The target was 2,3,4,5-tetrahydropyridine-2,6-dicarboxylate N-acetyltransferase from Listeria, possibly a single domain of the enzyme.

Target sequence: MAPLSYSYELLKDDVHFILAIGNVDDRFEVAKRVMHIPENRYATIIHPDAYVDRTVKIGAGTYISANAAIMHDVSIGHHTSILTGSVIEYESRIGSFVNISPNATLCGNVCVDDISFVGAGASIIQGITLGKRNLIGAGATVIRDVADNSLALGTPAMSKPRKTETTLFNVFF

The site centred on the target strand from H16 to A20. Around it lay a helical stretch containing P3, L4, Y6 and L10, and loops bearing I21, I45, H47, P48, D49 and Y63. The starting design, a 64-residue minibinder, paired its first strand with that target strand and laid its helix alongside.

Starting binder: MSKDSPVIIIGTPPKAIEVADSLLARKAREVEAEGLDPAERLRVRLLPADDSNGPLRVERVARR

This is the structural model for those sequences.
């Protein structure tokens, strides 16, 4: 049997870990349940067909999928997923536990804060800040900053507070 | 830590499988580019994200 707690035993071996969990809130919760894994024991995995400029800084446990393109001076946090065909333009800053879905485009100098989900095909114009724990809907065109804990939908995107189950970790479940 | 250290994937399909395939693609490129023995295999091991769902048993083997 290899339950999640088996990670205690595996940590004794010379191995690295990665959290392959699509939902960003769930990924954050699992990371908390396995806090015994030190940060330097997480692998960052970059598909060989991704373009990642040599200036890019990437945290531990982050996954970058095929045909993602990450331009110069971008920073990316820990446990973040940059998925197929997405584009992150110059000087953008991506937090930890973020999901950039397939074909999403972040123009230059975009900030995406922790535990945020950018939906497939979404477009974020230059200079926009996306707060923590937000959901950007698929295909949304974001032309204004989005506050923490918000849902943004449409073209142009309109944002509203996410529905909450009343805890920091259940913000929109 | 060596880039050859096994990677333990904690998660569920389909994300876990996608990440495993990317590891396999990376290793294939490293073997070819560095002149390593093509018979080398990746070691990929899955753990479930939740003990209640039971373990994932998909495994790719890296052999030396």
């Amino acid at each position: 049997m290899a339950p999640l707690s088996y990670s205690y035993e595996l940590l004794k071996d010379d191995v690295h870990f990665i959290l392959a969990i699509g939902n960003v809130d769930d990924r954050f919760e699992v990371a908390k349940r396995v806090m015994h894994i030190p940060e330097n024991r997480y692998a960052t995995i970059i598909h060989p067909d991704a373009y990642v400029d040599r200036t890019v800084k990437i945290g531990a446990g982050t996954y970058i999928s095929a045909n993602a393109a990450i331009m110069h001076d971008v920073s990316i946090g820990h446990h973040t997923s940059i998925l197929t065909g997405s584009v992150i333009e110059y000087e953008s800053r991506i937090g930890s536990f973020v999901n950039i879905s397939p074909n999403a485009t972040l123009c230059g100098n975009v900030c995406v804060d922790d535990i945020s989900f950018v939906g497939a095909g979404a477009s974020i114009i230059q200079g926009i800040t996306l707060g923590k724990r937000n959901l950007i809907g698929a295909g949304a065109t974001v032309i204004r900053d989005v506050a923490d804990n918000s849902l943004a939908l449409g073209t142009p995107a309109m944002s509203k507070p996410r529905k909450t189950e009343t805890t920091l970790f259940n913000v929109f479940f | 830590m060596s880039k050859d250290s096994p990677v333990i994937i904690i998660g569920t399909p389909p994300k876990a499988i996608e990440v495993a395939d990317s590891l396999l693609a990376r290793k294939a490129r490293e073997v070819e580019a560095e002149g390593l023995d093509p018979a080398e295999r990746l070691r990929v091991r899955l753990l479930p994200a939740d003990d209640s769902n039971g373990p994932l048993r998909v495994e790719r083997v890296a052999r030396r």

All structures and outcomes here were computed, and none came from an assay. Each candidate was made from, and compared with, the best design up to that point, called the template.

## Candidate 1: P6I

With P6I, predicted binding came out about equal to the template's. In the loop before the binder's first strand, proline had packed against target V15 and formed a backbone hydrogen bond with target H16. Isoleucine did the same, so one nonpolar side chain appeared to stand in for the other. The starting design remained the template.

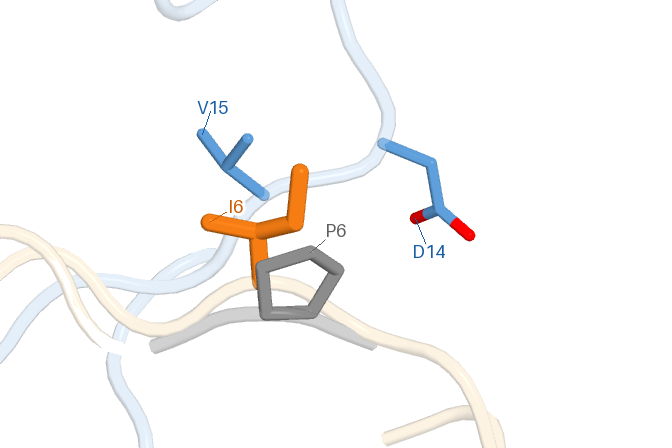
P6I beside target D14 and V15, with the old side chain in gray, the new one in orange and target residues in blue. Only one of the repeated predictions is pictured each time, with dashes for its possible hydrogen bonds; the text counts only contacts that most of the models share.

## Candidate 2: M1L

The modelled interaction of the M1L variant kept roughly the strength of the template's. The binder's N-terminal methionine had only grazed target H16, so there was probably little to lose. The variant could not be placed reliably, leaving leucine's contacts unknown, and it was not kept.

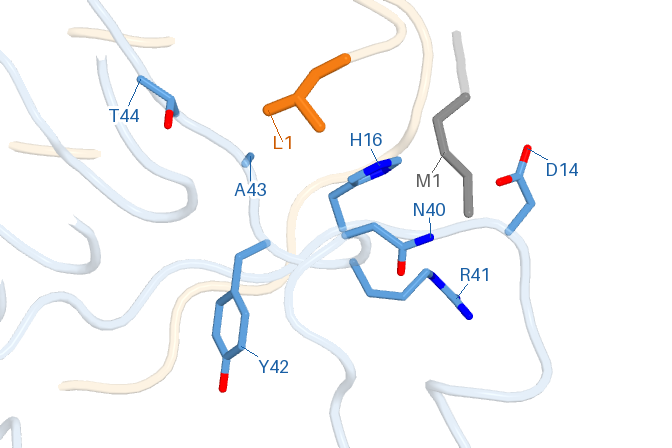
M1L overlaid on the earlier pose, near target H16, Y42 and A43.

## Candidate 3: G11L

When G11L was made, predicted recognition of the target deteriorated. G11, at the end of the binder's first strand, had lightly touched target A20 and I21. No dependable pose emerged for the variant. Glycine needs little room and allows unusual backbone angles, and leucine may have failed on either count. The change was dropped.

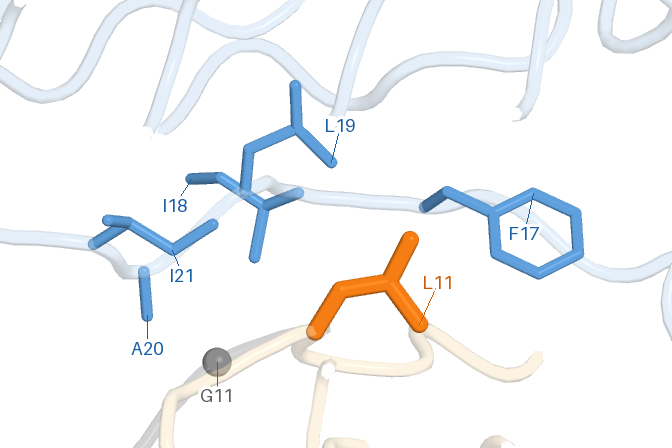
G11L beside the target stretch from F17 to I21.

## Candidate 4: V19D

With V19D, computed binding came out weaker than for the template. From the binder's helix, valine had rested against target I18, A20 and Y63. Aspartate's placement was uncertain, but a carboxylate in this largely nonpolar patch would probably give up its water with little compensation. Valine stayed.

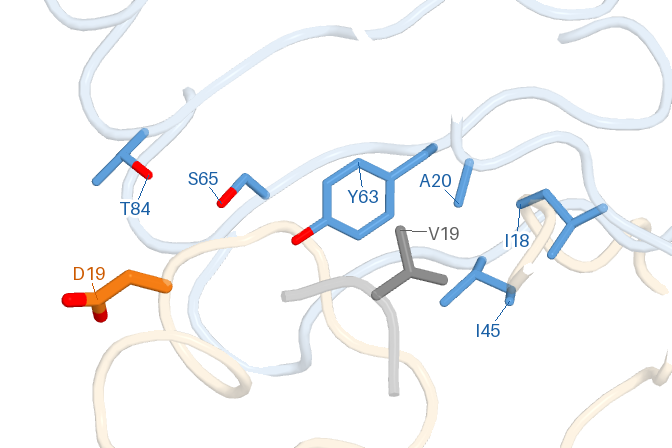
V19D superimposed on the earlier pose, with target I18, A20 and Y63.

## Candidate 5: G11D, K15M and D51Y

The variant carrying G11D, K15M and D51Y lost predicted strength against the template. Besides binder G11, it replaced the helix residue K15, which had packed on target A20 and I21, and the loop residue D51, which had hydrogen-bonded to the backbone of target L4. Crowding at position 11 or loss of that bond could have mattered, but the pose was unreliable and no change could be singled out. None was kept.

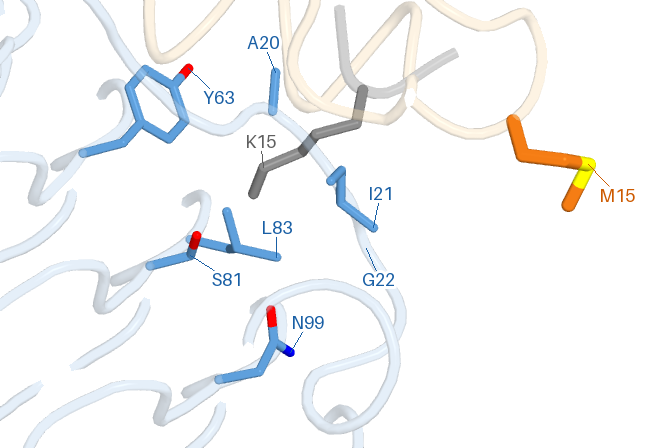
K15M laid onto the earlier pose, near target A20, I21, Y63 and S81.

## Candidate 6: A16V, E18A and P48D

Once A16V, E18A and P48D were introduced, modelled recognition declined. In the binder's helix, A16 had skimmed target A20, while E18 had packed against and hydrogen-bonded to target Y63. Binder P48, in a loop, had leaned on target P3. Alanine cannot make glutamate's side-chain bond, and aspartate is a poor nonpolar partner. With no trustworthy pose and the changes made together, the cause stayed open. The template stood.

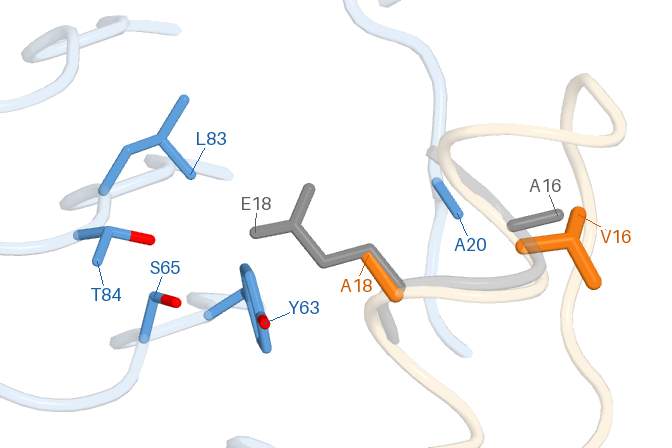
E18A and A16V near target A20, Y63 and S65.

## Candidate 7: S5F

With S5F, expected binding was about level with the template's. Serine, in the binder's opening loop, had hydrogen-bonded to target D14. Phenylalanine gave up that bond and lay against target D14 and H16. The added packing may have simply offset the lost polar contact, and the change was not adopted.

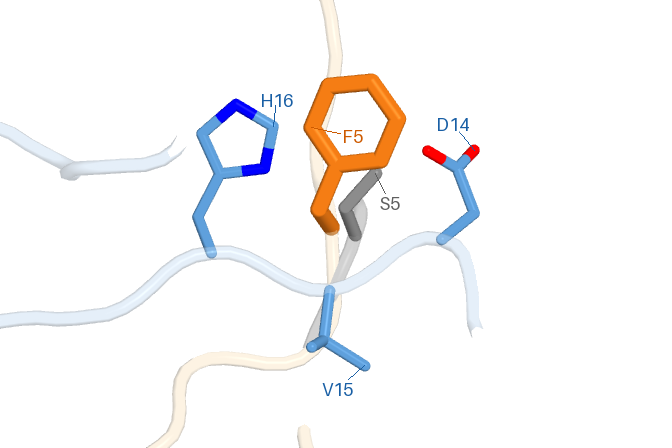
S5F next to target D14, V15 and H16.

## Candidate 8: R45H

The R45H variant's predicted interaction held about the same strength as the template's. Arginine, on the binder's second strand, had just reached target L10, and the shorter histidine made no lasting contact. The position seemed peripheral to the interface, and arginine was retained.

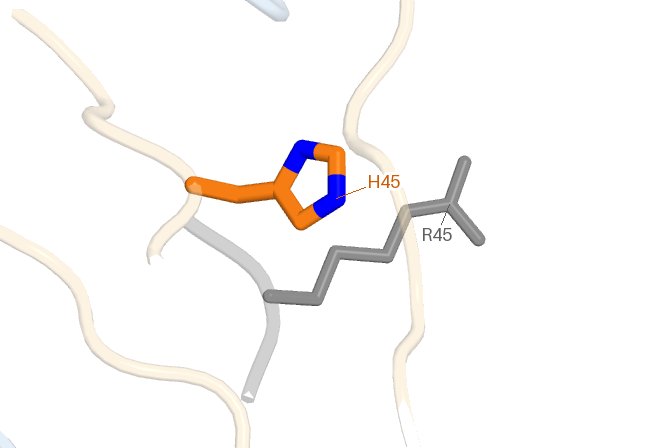
R45H with the old binder laid onto the new pose and no target residue close enough to draw.

## Candidate 9: K15N

When K15N was made, computed recognition continued essentially unaltered. The binder's lysine had packed on target A20 and I21 and hydrogen-bonded to target S81, but its positive charge sat near target R27. Asparagine may have relieved that repulsion while sacrificing packing, although the pose was too uncertain to tell. The template was unchanged.

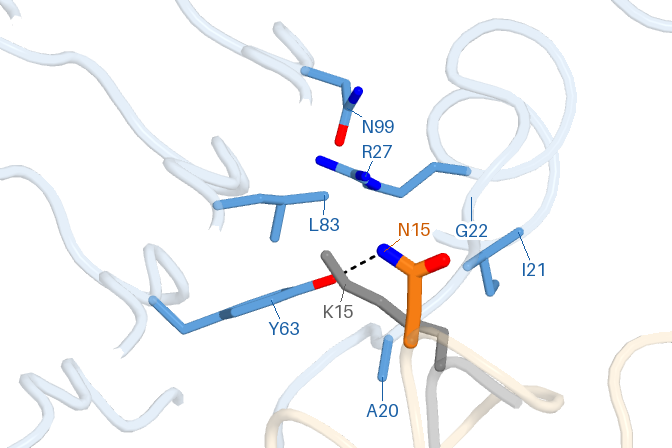
K15N among target A20, I21, R27 and Y63.

## Candidate 10: K15L

With K15L, predicted binding came out far stronger than for the template. Leucine gave up the bond to target S81 but kept the packing on target A20 and I21, added target Y63, and brought no charge near target R27. Binder T12 also gained a backbone hydrogen bond with target A20, extending the strand pairing.

Since asparagine had removed the charge without benefit, nonpolar packing was probably an important part of the gain. Methionine had been tried only alongside other changes, so it offered no clean comparison. The K15L design became the template.

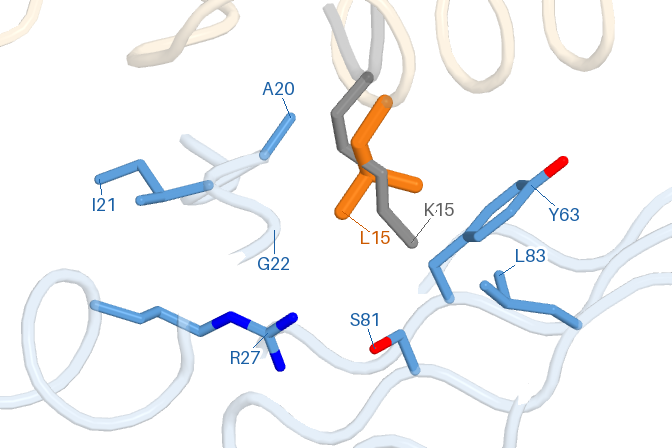
K15L with target A20, I21, R27, Y63 and S81.

## Candidate 11: A25V, A49V and P55V

The interaction modelled for the A25V, A49V and P55V variant matched the new template's in strength, more or less. On the binder's helix, V25 packed on target P48 as alanine had. In the binder's loop, position 49 lost its faint contacts with target I21, V30 and R33, while position 55 began to brush target P3. The valines apparently added little useful packing, and none was carried forward.

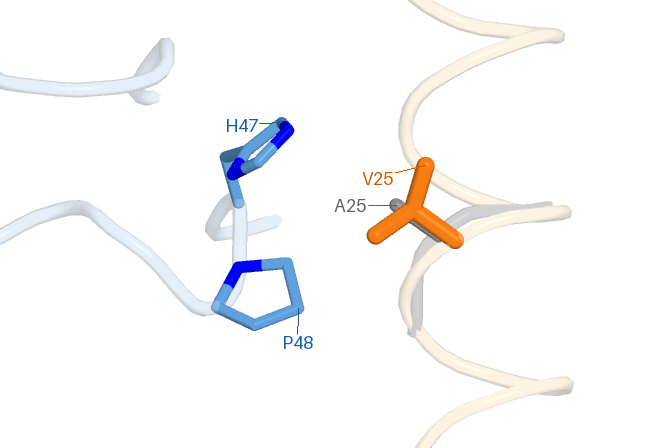
A25V facing target H47 and P48.

## Candidate 12: R26I, A49S and E59Y

After R26I, A49S and E59Y were made, predicted recognition improved greatly. On the binder's helix, R26 had only skirted target T44, I45 and P48, whereas isoleucine packed on target P48, whose ring suits a nonpolar partner. Binder S49 lightly touched target P3 in place of alanine's faint contacts. Position 59, on the binder's third strand, made no steady contact before or after.

The binder also shifted on the target, bringing its N53 against target A2 and P3 and its L56 against target I21. The gain may have come from this reseating, but could not be assigned to any one change. All three entered the template.

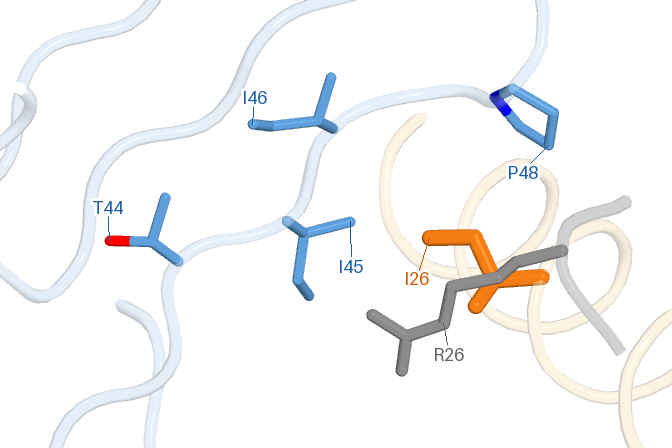
R26I beside target T44, I45, I46 and P48.

## Candidate 13: L56T

With L56T, computed binding came out far weaker than for the template. Leucine had reached from the binder's loop to target I21 and F169. The shorter, more polar threonine merely grazed target P3, and binder N53 lost its packing on target A2. This suggested that a sizeable hydrophobic side chain anchored the loop. Leucine was kept.

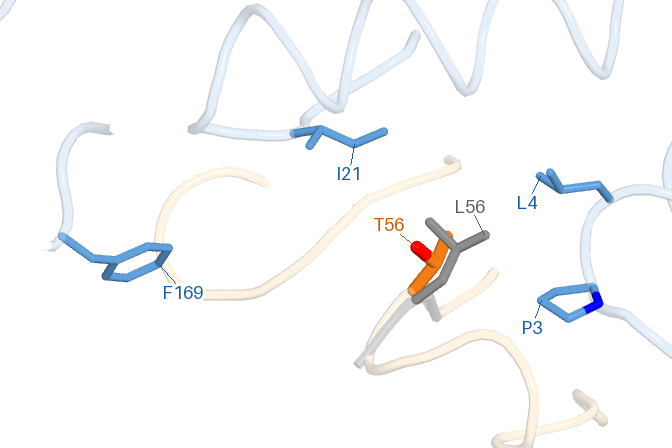
L56T with target P3, L4, I21 and F169.

## Candidate 14: P6T

The P6T variant lost a great deal of predicted strength against the template. Like proline, threonine packed on target V15 and kept the backbone bond with target H16, so local contacts did not explain the drop. Farther away, binder N53 lost target A2 and binder V58 lost target P3. Isoleucine had been tolerated here, so the position may prefer nonpolar residues, though that comparison involved an earlier template. Proline stayed.

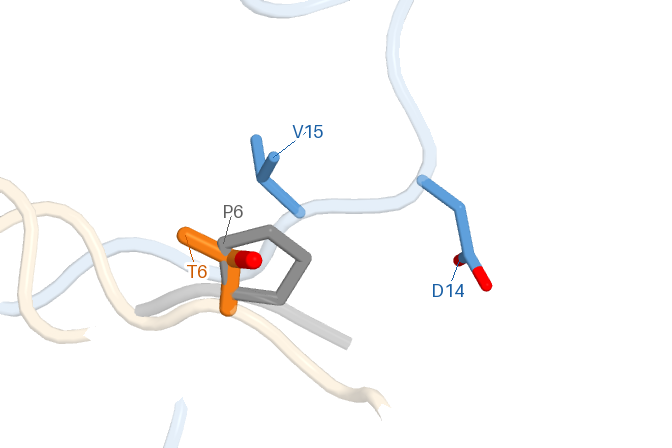
P6T alongside target D14 and V15.

## Candidate 15: I10V

When I10V was made, expected recognition remained about the same. On the binder's first strand, valine preserved the backbone hydrogen bonds with target I18 and A20 and the packing on target L19. Both residues are β-branched and suit strands, and isoleucine's extra carbon seemed dispensable here. The template kept I10.

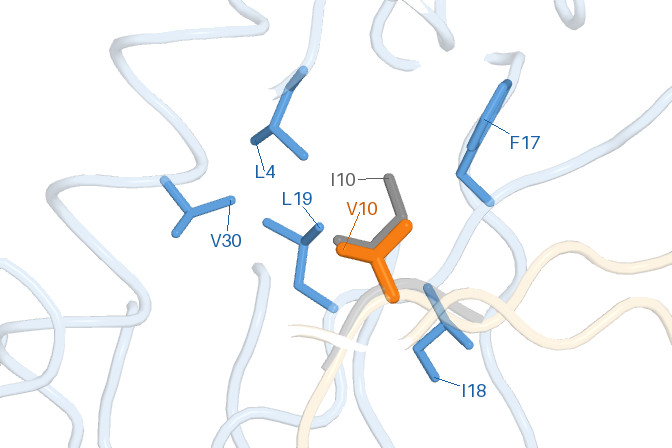
I10V against target F17, I18 and L19.

## Candidate 16: I8P

With I8P, modelled binding fell far below the template's. Isoleucine, also on the binder's first strand, had packed on target L10, V15 and F17 and made backbone hydrogen bonds with target H16 and I18. The variant had no reliable pose. Proline lacks a backbone NH and distorts strands, so it probably disrupted both pairing and packing. It was discarded.

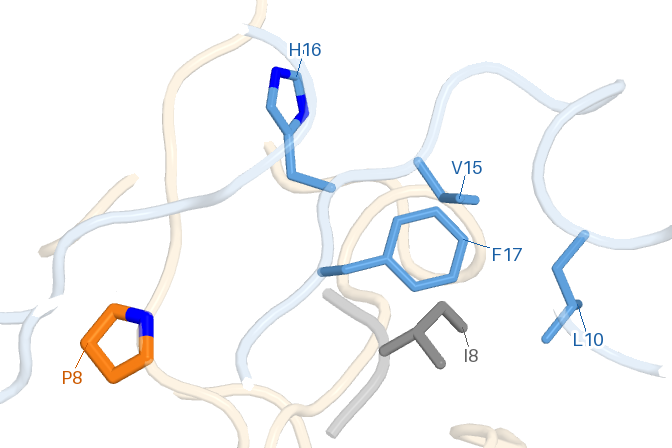
I8P overlaid on the earlier pose, with target L10, V15, H16 and F17.

## Candidate 17: E30Q

The predicted interaction of the E30Q variant gained strength over the template's. Neither glutamate nor glutamine at this position in the binder's helix held a steady contact with the target. Elsewhere, binder V58 gained packing on target Y6, while binder L47 lost target L10. Removing a negative charge may have acted indirectly, but the contacts gave no clear explanation. E30Q joined the template.

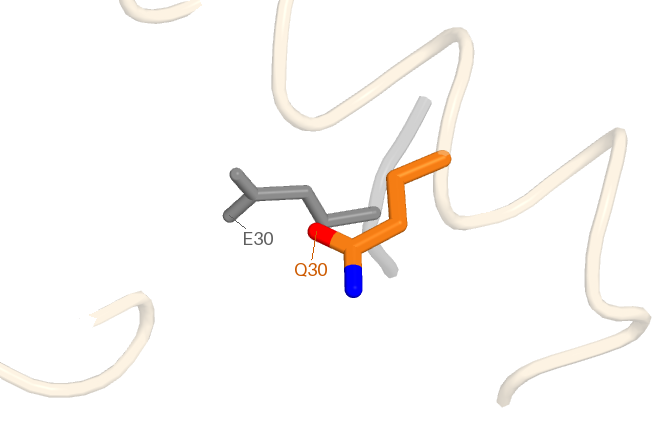
E30Q, with no target residue near enough to be drawn.

## Candidate 18: I9V

Once I9V was made, computed recognition worsened. Both side chains packed on target I18 from the binder's first strand, so the contacts alone did not account for the loss. Valine may have filled the space less completely, even though the same trimming had been tolerated at neighbouring position 10. Isoleucine was retained.

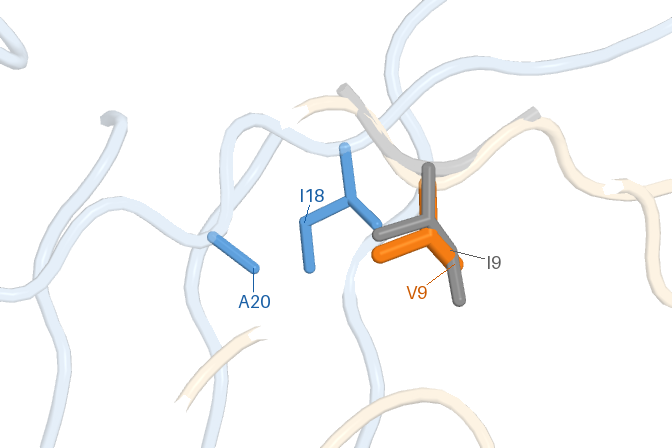
I9V next to target I18 and A20.

## Candidate 19: K3R, S49V and V58A

With K3R, S49V and V58A, predicted binding came out far weaker than for the template. Binder position 3 had no steady contact either way. Position 49 moved from target P3 to target V30, and alanine at 58, on the third strand, lost valine's packing on target P3 and Y6.

Binder I26 also lost target P48, and binder P48 lost its backbone bond to target Y6. New packing on target H47, S7 and P3 apparently did not compensate. Shortening V58 was a plausible cause, but it was not tested alone. None of the changes was kept.

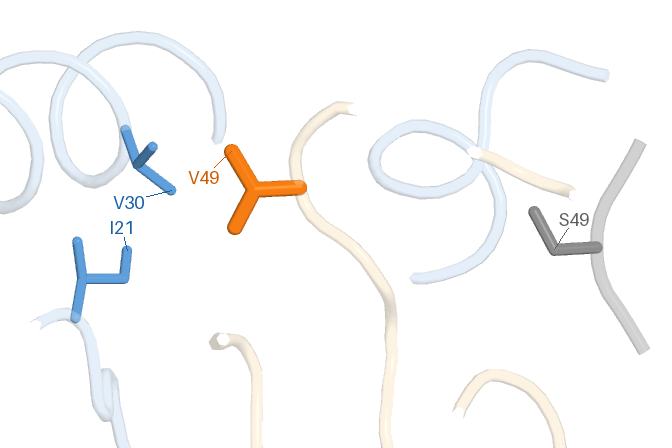
S49V near target I21 and V30, with the old binder superimposed on the new pose.

## The resulting design

The best design was candidate 17, carrying K15L, R26I, E30Q, A49S and E59Y. Its predicted binding was far stronger than the starting design's, and its interface was modelled with confidence.

Final binder: MSKDSPVIIIGTPPLAIEVADSLLAIKARQVEAEGLDPAERLRVRLLPSDDSNGPLRVYRVARR

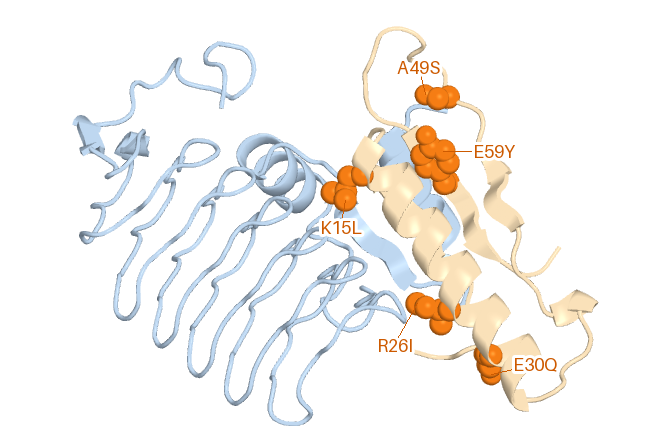
The final complex, with the target in pale blue, the binder in pale orange and side chains that differ from the start as orange spheres.

## What the predictions favored

The predictions favored a binder strand paired with target H16, I18 and A20 and lined with β-branched hydrophobic residues. Binder I8 covered target L10, V15 and F17, position 9 preferred isoleucine, and position 10 accepted valine too. On either side, nonpolar position 6 and glycine at 11 appeared worth preserving.

On the helix, they favored leucine at 15 and valine at 19 against the target patch around A20 and Y63. Binder E18 and S22 supplied hydrogen bonds to target Y63, while I26 packed on target P48 and R29 formed a salt bridge with target D49, though none of these was tested alone. Neutral glutamine was preferred to glutamate at 30, for unclear reasons.

Toward the binder's C-terminus, the models favored hydrophobic coverage of target P3, L4, Y6 and I21, provided by L56 and V58, with clearer evidence for L56. The changes to avoid were proline in the paired strand, bulk at 11, a negative charge at 19, threonine at 6 or 56, and a shorter side chain at 9.